# A minibinder against a helix and its flanking loops

A lone methionine lay among valines, a leucine and an isoleucine on one helix of the target, a guanylate cyclase domain-containing protein from Methylomarinum sp. Ch1-1. That helix, with neighbouring loops and strands, formed the site for a three-helix minibinder of 90 residues. All structures and binding effects described here were computed, and none was measured.

Target sequence: MTVTFEKRAVAFVDVLGFKALVNAADANNNRAPLAELITLLSEAIPSFDATVDKSVPVSQIPRHMYVSDCIILSAPITDPAYKHYNGLSIVVMRVIQLSHLLLRAGYLIRGGISVGKTRRRGQV

Starting binder: SSDDELKAIAKLFENLQDAIEEAGSDLTPSEKLALIASKRAGALARELQEIAKSSEDDEEKKKRYNEALESFLKLEKAFQKALKDLKENE

Here is the predicted structure of the unmutated complex.
């Protein structure tokens, strides 16, 4: 039985003050600021995906998810044949894109990235 | 304060630089570009901190802040173009 490892770049981006927006929506029925941020992000990520070169396989486009106050991005770093567009480079690009978007909209951010080997149970 | 929060942005890009360097001693061309882009983004984040700390009036701070944000956008586009150029020179 063969277990394969897949390197992945995983970034998290935490929008400072996000919890305050949620609290304002819940406690004060002031949902506009939270809705504006969600709309901004939901429109921006597809536009960022469109900036990736068409020859890049869909598997290399960063996946994203929202967990609590964070945007989590991940992409595989798997194949030397894709060395000019590997997942690390594309995740770094996405962090820069999000940083610019959020800073321009008046939000501050924090976060980090890790590169790690992830066990894949590649028994087919 | 916004100065402390802008330190968090600079730390983000420092973490990106560290993670890229930890990926290995033999960085691919795209990883080298990501390292360069992360360093430039970190420098812009530190510039935003310096603007926030300056004694300039609010209107001058806004102008310099927006100029630094335009530099962020230019960095994004330069990085995109550099990655595209790597593919074309393959």
């Amino acid at each position: 039985m063969t277990v394969t490892f897949e390197k992945r770049a995983v970034a998290f981006v935490d929008v400072l003050g996000f919890k305050a927006l949620v609290n304002a929506a819940d406690a004060n029925n002031n949902r506009a600021p939270l809705a504006e941020l969600i709309t901004l992000l939901s429109e921006a990520i597809p536009s960022f995906d469109a900036t990736v070169d068409k020859s890049v396989p869909v598997s290399q486009i960063p996946r994203h998810m929202y967990v609590s106050d964070c945007i989590i991005l991940s992409a595989p770093i798997t194949d030397p044949a894709y060395k000019h567009y590997n997942g690390l480079s594309i995740v770094v690009m996405r962090v820069i894109q999000l940083s610019h978007l959020l800073l321009r909209a008046g939000y501050l951010i924090r976060g980090g990235i890790s590169v790690g080997k992830t066990r894949r149970r590649g028994q087919v | 304060s916004s100065d402390d929060e802008l330190k968090a942005i600079a730390k983000l890009f420092e973490n990106l630089q560290d993670a890229i360097e930890e990926a290995g001693s033999d960085l691919t061309p795209s990883e080298k570009l990501a390292l360069i882009a992360s360093k430039r983004a970190g420098a812009l984040a530190r510039e935003l901190q310096e603007i926030a700390k300056s004694s300039e009036d609010d209107e001058e701070k806004k102008k310099r802040y927006n100029e630094a944000l335009e530099s962020f956008l230019k960095l994004e586009k330069a990085f995109q173009k550099a990655l595209k150029d790597l593919k074309e020179n393959e």

Each candidate was made from the incumbent, the best design so far, and compared with it. Mutations always refer to the binder.

## Helices 1 and 2

The first candidate carried A23Q in helix 1, where alanine's backbone had hydrogen-bonded to the target's K7. It was a better predicted binder and became the incumbent. Glutamine hydrogen-bonded to K7 and also lay against the target's L88, probably because its longer side chain could serve both a polar and a nonpolar neighbour.

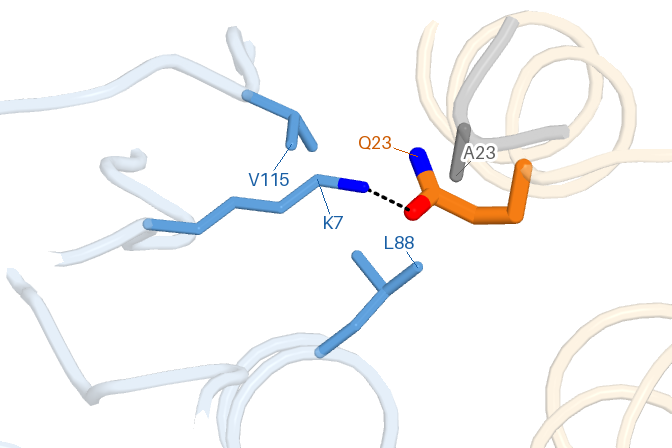
A23Q beside the target's K7, L88 and V115, with the old side chain gray, the new one orange and target residues blue. Each close-up shows one of several predicted models, with close polar atoms joined by dashes; some don't hold up in repeat predictions, and the text doesn't count them.

N15D/S30K replaced two hydrogen-bonding residues: N15 in helix 1 had bonded to the backbone of the target's I113, and S30 in helix 2 to its H84 and S89. The pair was predicted to be very harmful, and no reliable pose emerged. Lysine may have been too long for the serine's niche, though the new aspartate could also have been responsible.

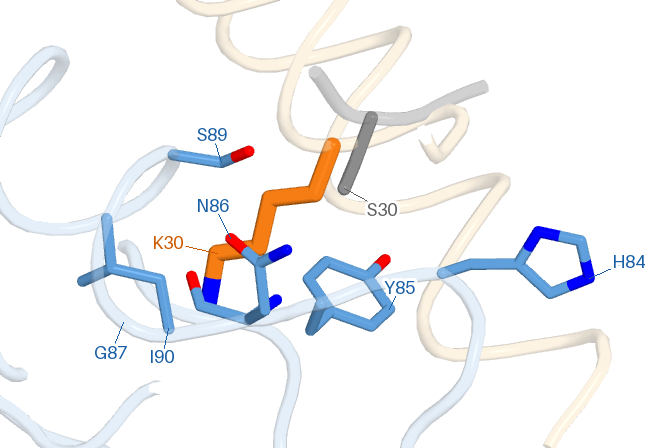
S30K laid onto the incumbent's pose, near the target's H84, Y85, N86 and S89.

Q23S/A34Y shortened the new glutamine and enlarged a helix 2 alanine that had rested on the target's S89 and V92. This was a far poorer predicted binder, with no dependable placement. Lost reach at position 23 and crowding at 34 were both plausible causes.

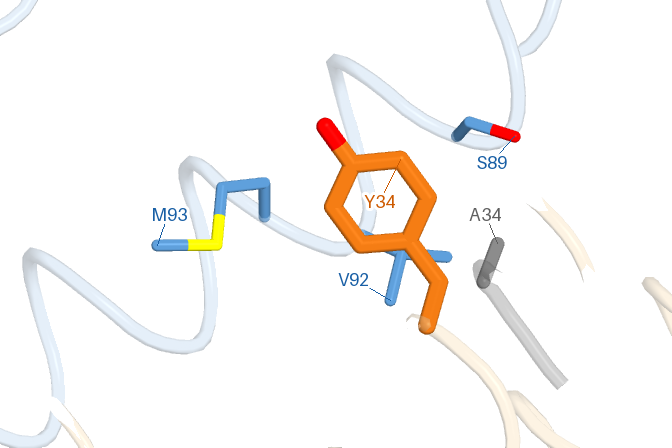
A34Y with the target's S89, V92 and M93.

In helix 1, A8V/F13V altered residues that had touched the target's R110 and I96, respectively. The mutations were predicted to destabilize the complex greatly. Neither valine kept a steady target contact, and the binder's I9, L16 and Q23 each lost one. Valine favors helices less than either original residue, so the helix may have seated less well.

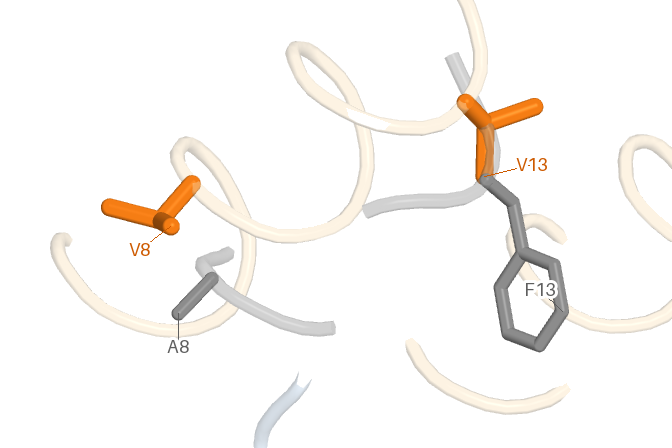
A8V/F13V, with the old binder laid onto the new pose and no target residue near enough to draw.

A19F/A34Y paired the same tyrosine with a phenylalanine at position 19, where alanine had only grazed the target's L88, I113 and V115. The prediction was one of severe harm, and the pose was uncertain. A34Y was common to two such results, suggesting little room beside the target's V92, but it was never tried alone.

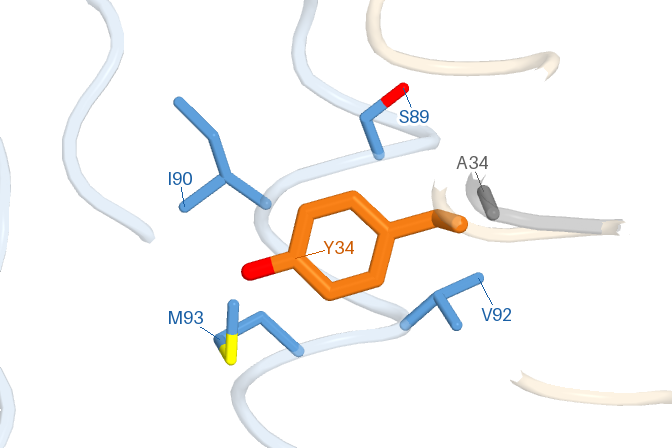
A34Y laid onto the incumbent's pose, against the target's S89, I90, V92 and M93.

## The ends of the site and the loop around the target's H84

S1T/K87R changed both ends of the binder. S1 had made no lasting contact, while K87 in helix 3 had hydrogen-bonded to the target's S55 and leaned on Y85. Both together were predicted to be harmless but brought no gain, so the incumbent stayed. Arginine kept those partners, as suited a similar side chain, and threonine merely brushed the target's L108.

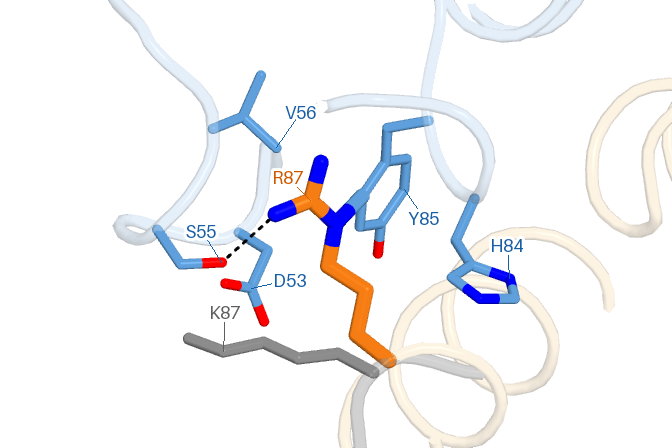
K87R among the target's D53, S55, H84 and Y85.

E5R reversed a charge in helix 1, where glutamate had lain against the target's L16 and L108. Predicted binding was essentially unchanged. Arginine touched the same leucines, suggesting that the side chain's hydrocarbon stem mattered more than its charge.

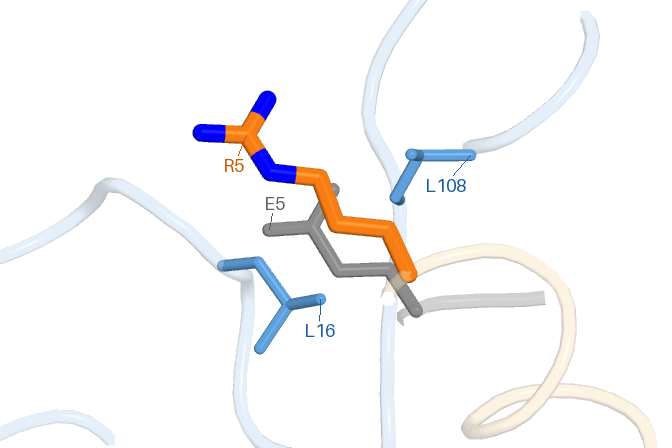
E5R beside the target's L16 and L108.

S30Y put a ring in place of the serine bonded to the target's H84 and S89. The result was a poorer predicted binder. Tyrosine reached the target's K83 and kept the bonds involving backbone atoms, but the side-chain bond to S89 disappeared, and the binder's F79 lost contact with the target's V92 and I96. The extra bulk may have pried helix 3 away.

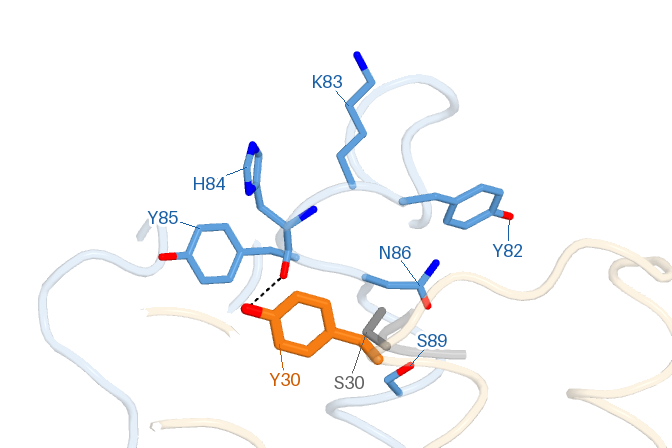
S30Y near the target's K83, H84, N86 and S89.

L83K/K84M changed adjacent helix 3 residues whose backbones had hydrogen-bonded to the target's Y85, against which the leucine also packed. It was predicted to destabilize the complex. The new lysine still touched Y85 and the methionine skimmed the target's D53, but both backbone bonds vanished, as did the salt bridge from the binder's E70 to the target's R104. Helix 3 had perhaps shifted, through either mutation.

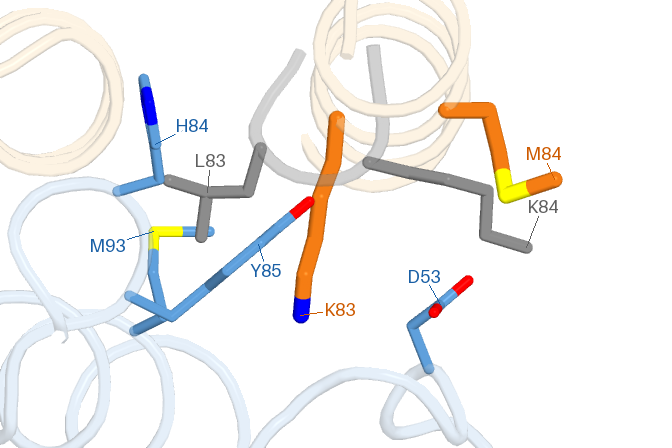
L83K/K84M with the target's D53, H84, Y85 and M93.

## Along the target's central helix

N15S/Q80E altered the asparagine bonded to the target's I113 backbone and a helix 3 glutamine that had hydrogen-bonded to the target's T51 and packed on T51 and M93. The combination was predicted to be helpful, and it became the incumbent. Serine preserved the I113 bond. Glutamate kept the packing but bonded to the target's Q97 instead, whose amide is a suitable donor for a carboxylate. Neither mutation could be credited separately.

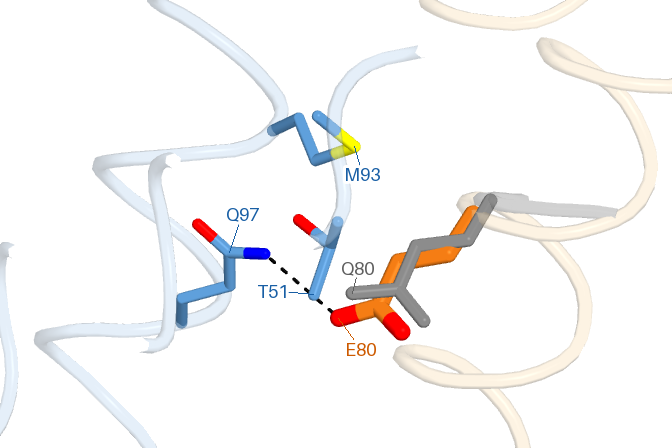
Q80E among the target's T51, M93 and Q97.

E67K/K87L followed in helix 3. E67 had no regular partner, and K87 by then touched the target's D53 and H84. The change was predicted to be neutral and was not kept. Position 67 remained free, leucine lay against the target's D53 and Y85, and the bridge to its R104 was lost. A positive charge at 87 seemed dispensable.

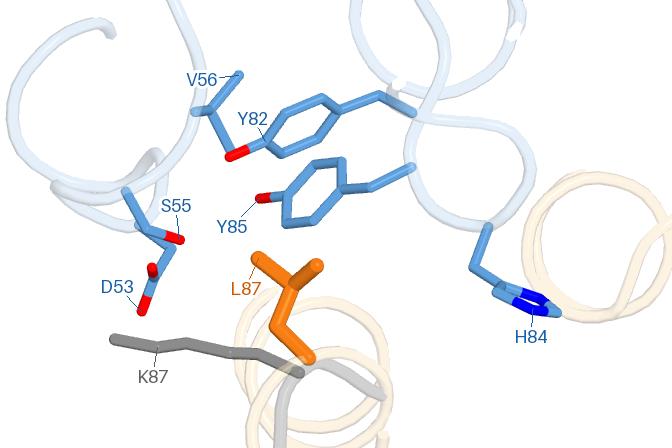
K87L near the target's D53, S55, H84 and Y85.

L16A trimmed a helix 1 leucine that had covered the target's V92, V95 and I113. It was predicted to be harmless, without displacing the incumbent. Alanine retained only I113, but the binder's F13 gained contacts with the target's V95 and I96, and A19 with I113. These neighbours may have compensated.

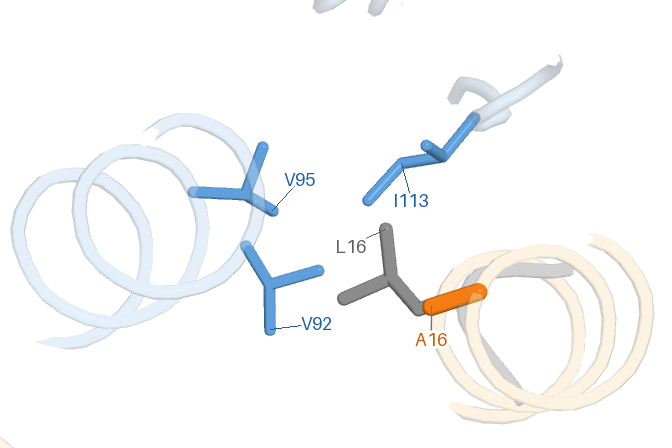
L16A facing the target's V92, V95 and I113.

F79R introduced a charge in helix 3 where phenylalanine had covered the target's V92, M93 and I96. The candidate was a much poorer predicted binder and had no trustworthy pose. Burying arginine on this nonpolar patch would probably have stripped away its water without supplying a countercharge.

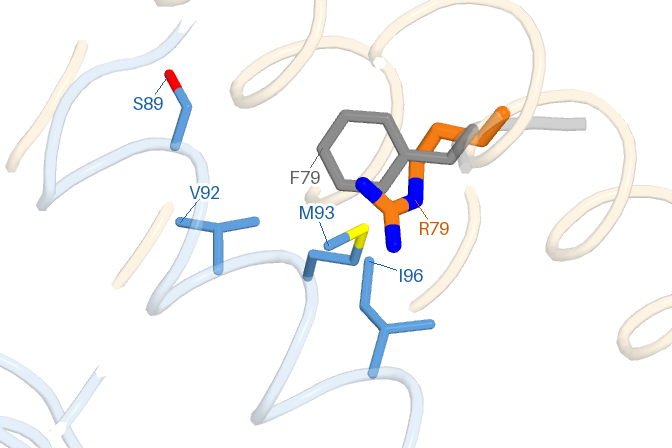
F79R laid onto the incumbent's pose, over the target's S89, V92, M93 and I96.

E70D shortened the helix 3 acid that paired with the target's R104. The predicted complex was about as stable as before, and the incumbent stood. Aspartate kept the salt bridge, presumably because the flexible arginine could meet either length.

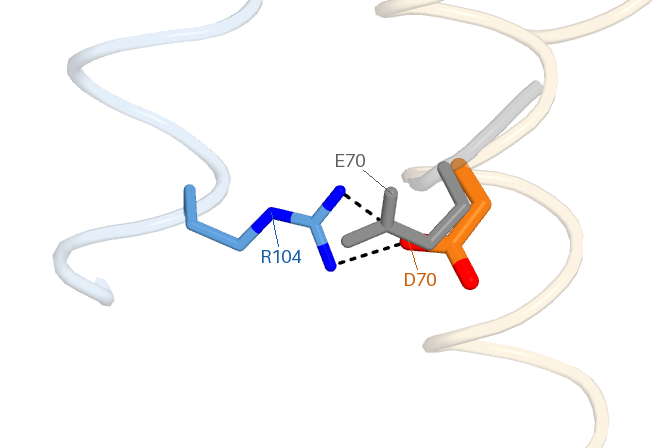
E70D opposite the target's R104.

Next door, L69A cut back a leucine that had rested on the target's L103 and R104. A large destabilization was predicted, and the binder could not be placed with confidence. Alanine was probably too short to cover that surface, and the leucine may also have supported the binder's own fold.

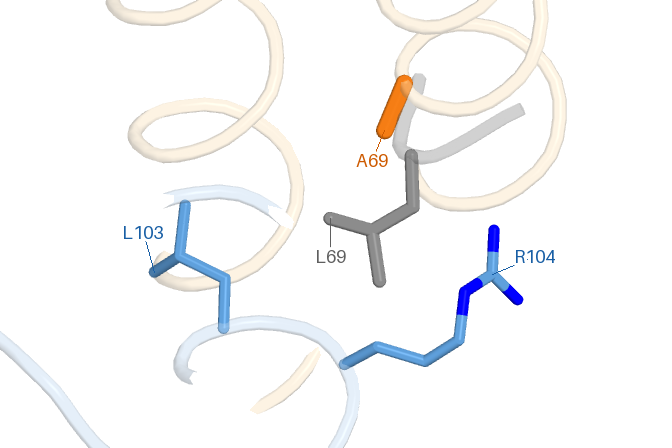
L69A laid onto the incumbent's pose, beside the target's L103 and R104.

## Helix 3 and the contacts of helix 1

S15L/E76H replaced the serine bonded to the target's I113 and a helix 3 glutamate that had touched the target's Q97 and hydrogen-bonded to H100. The pair proved neither helpful nor harmful in prediction and was set aside. Leucine lost the bond and only skirted the target's G111, G112 and I113. Histidine kept both partners and added packing on H100, possibly offsetting that loss.

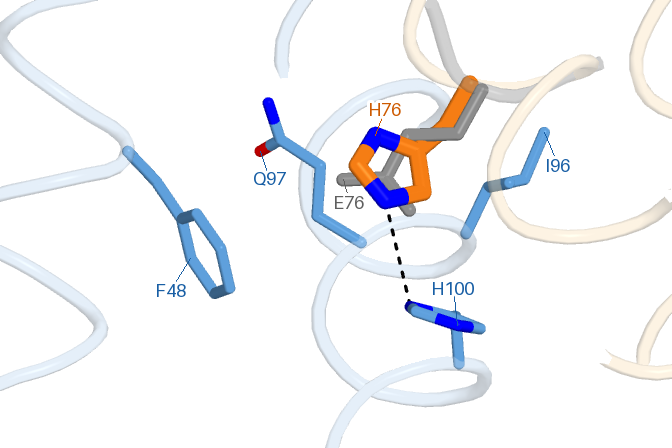
E76H with the target's F48, I96, Q97 and H100.

K87H revisited the lysine beside the target's D53 and H84. As a predicted binder it matched the incumbent, which remained. Histidine hydrogen-bonded to the target's D53 and S55 and touched Y85, but bonds at this edge may have gained little over bonds to water.

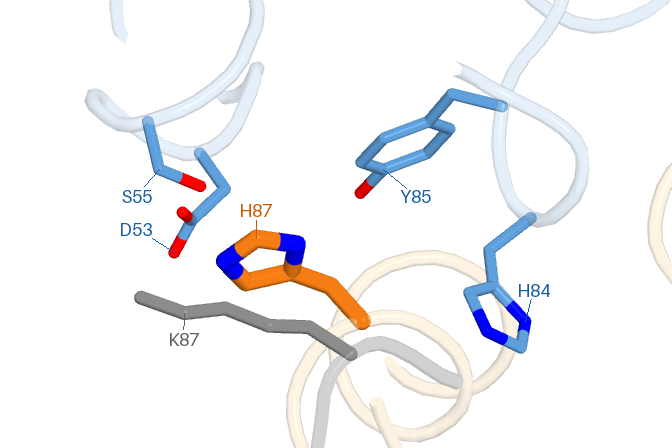
K87H among the target's D53, S55, H84 and Y85.

L6I/F79L changed a helix 1 leucine that had touched the target's L108 and the phenylalanine over its V92, M93 and I96. This was predicted to be harmless, though no improvement. Isoleucine had no steady contact, and the new leucine kept only M93. Set beside F79R, the result suggested that nonpolar character mattered more at 79 than a ring did.

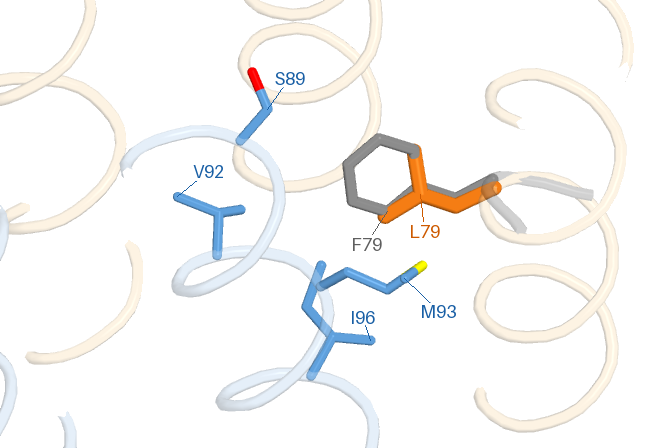
F79L over the target's S89, V92, M93 and I96.

## What the site asked of a binder

The best design carried N15S/A23Q/Q80E. It was a better predicted binder than the starting design, with a confidently modelled interface.

Its sequence: SSDDELKAIAKLFESLQDAIEEQGSDLTPSEKLALIASKRAGALARELQEIAKSSEDDEEKKKRYNEALESFLKLEKAFEKALKDLKENE

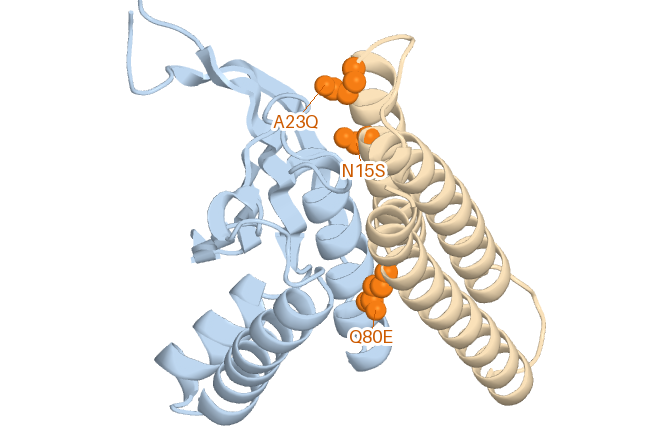
The final complex, with the target pale blue, the binder pale orange and the side chains that differ from the start as orange spheres.

The predictions favored nonpolar cover along the target's central helix: binder leucine at 69 against L103 and R104, and phenylalanine or leucine at 79 against M93. Around that cover they favored binder glutamine at 23 for the target's K7 and L88, serine at 30 for its S89, and, as a pair, serine at 15 and glutamate at 80 for its I113 backbone and Q97. Binder positions 5, 16, 70 and 87 tolerated the replacements tried.

The changes to avoid were arginine at binder position 79, alanine at 69 and tyrosine at 30. On the weaker evidence of paired mutations, the predictions also favored keeping the binder's A8, F13, L83 and K84, and leaving A34 small where it met the target's S89 and V92.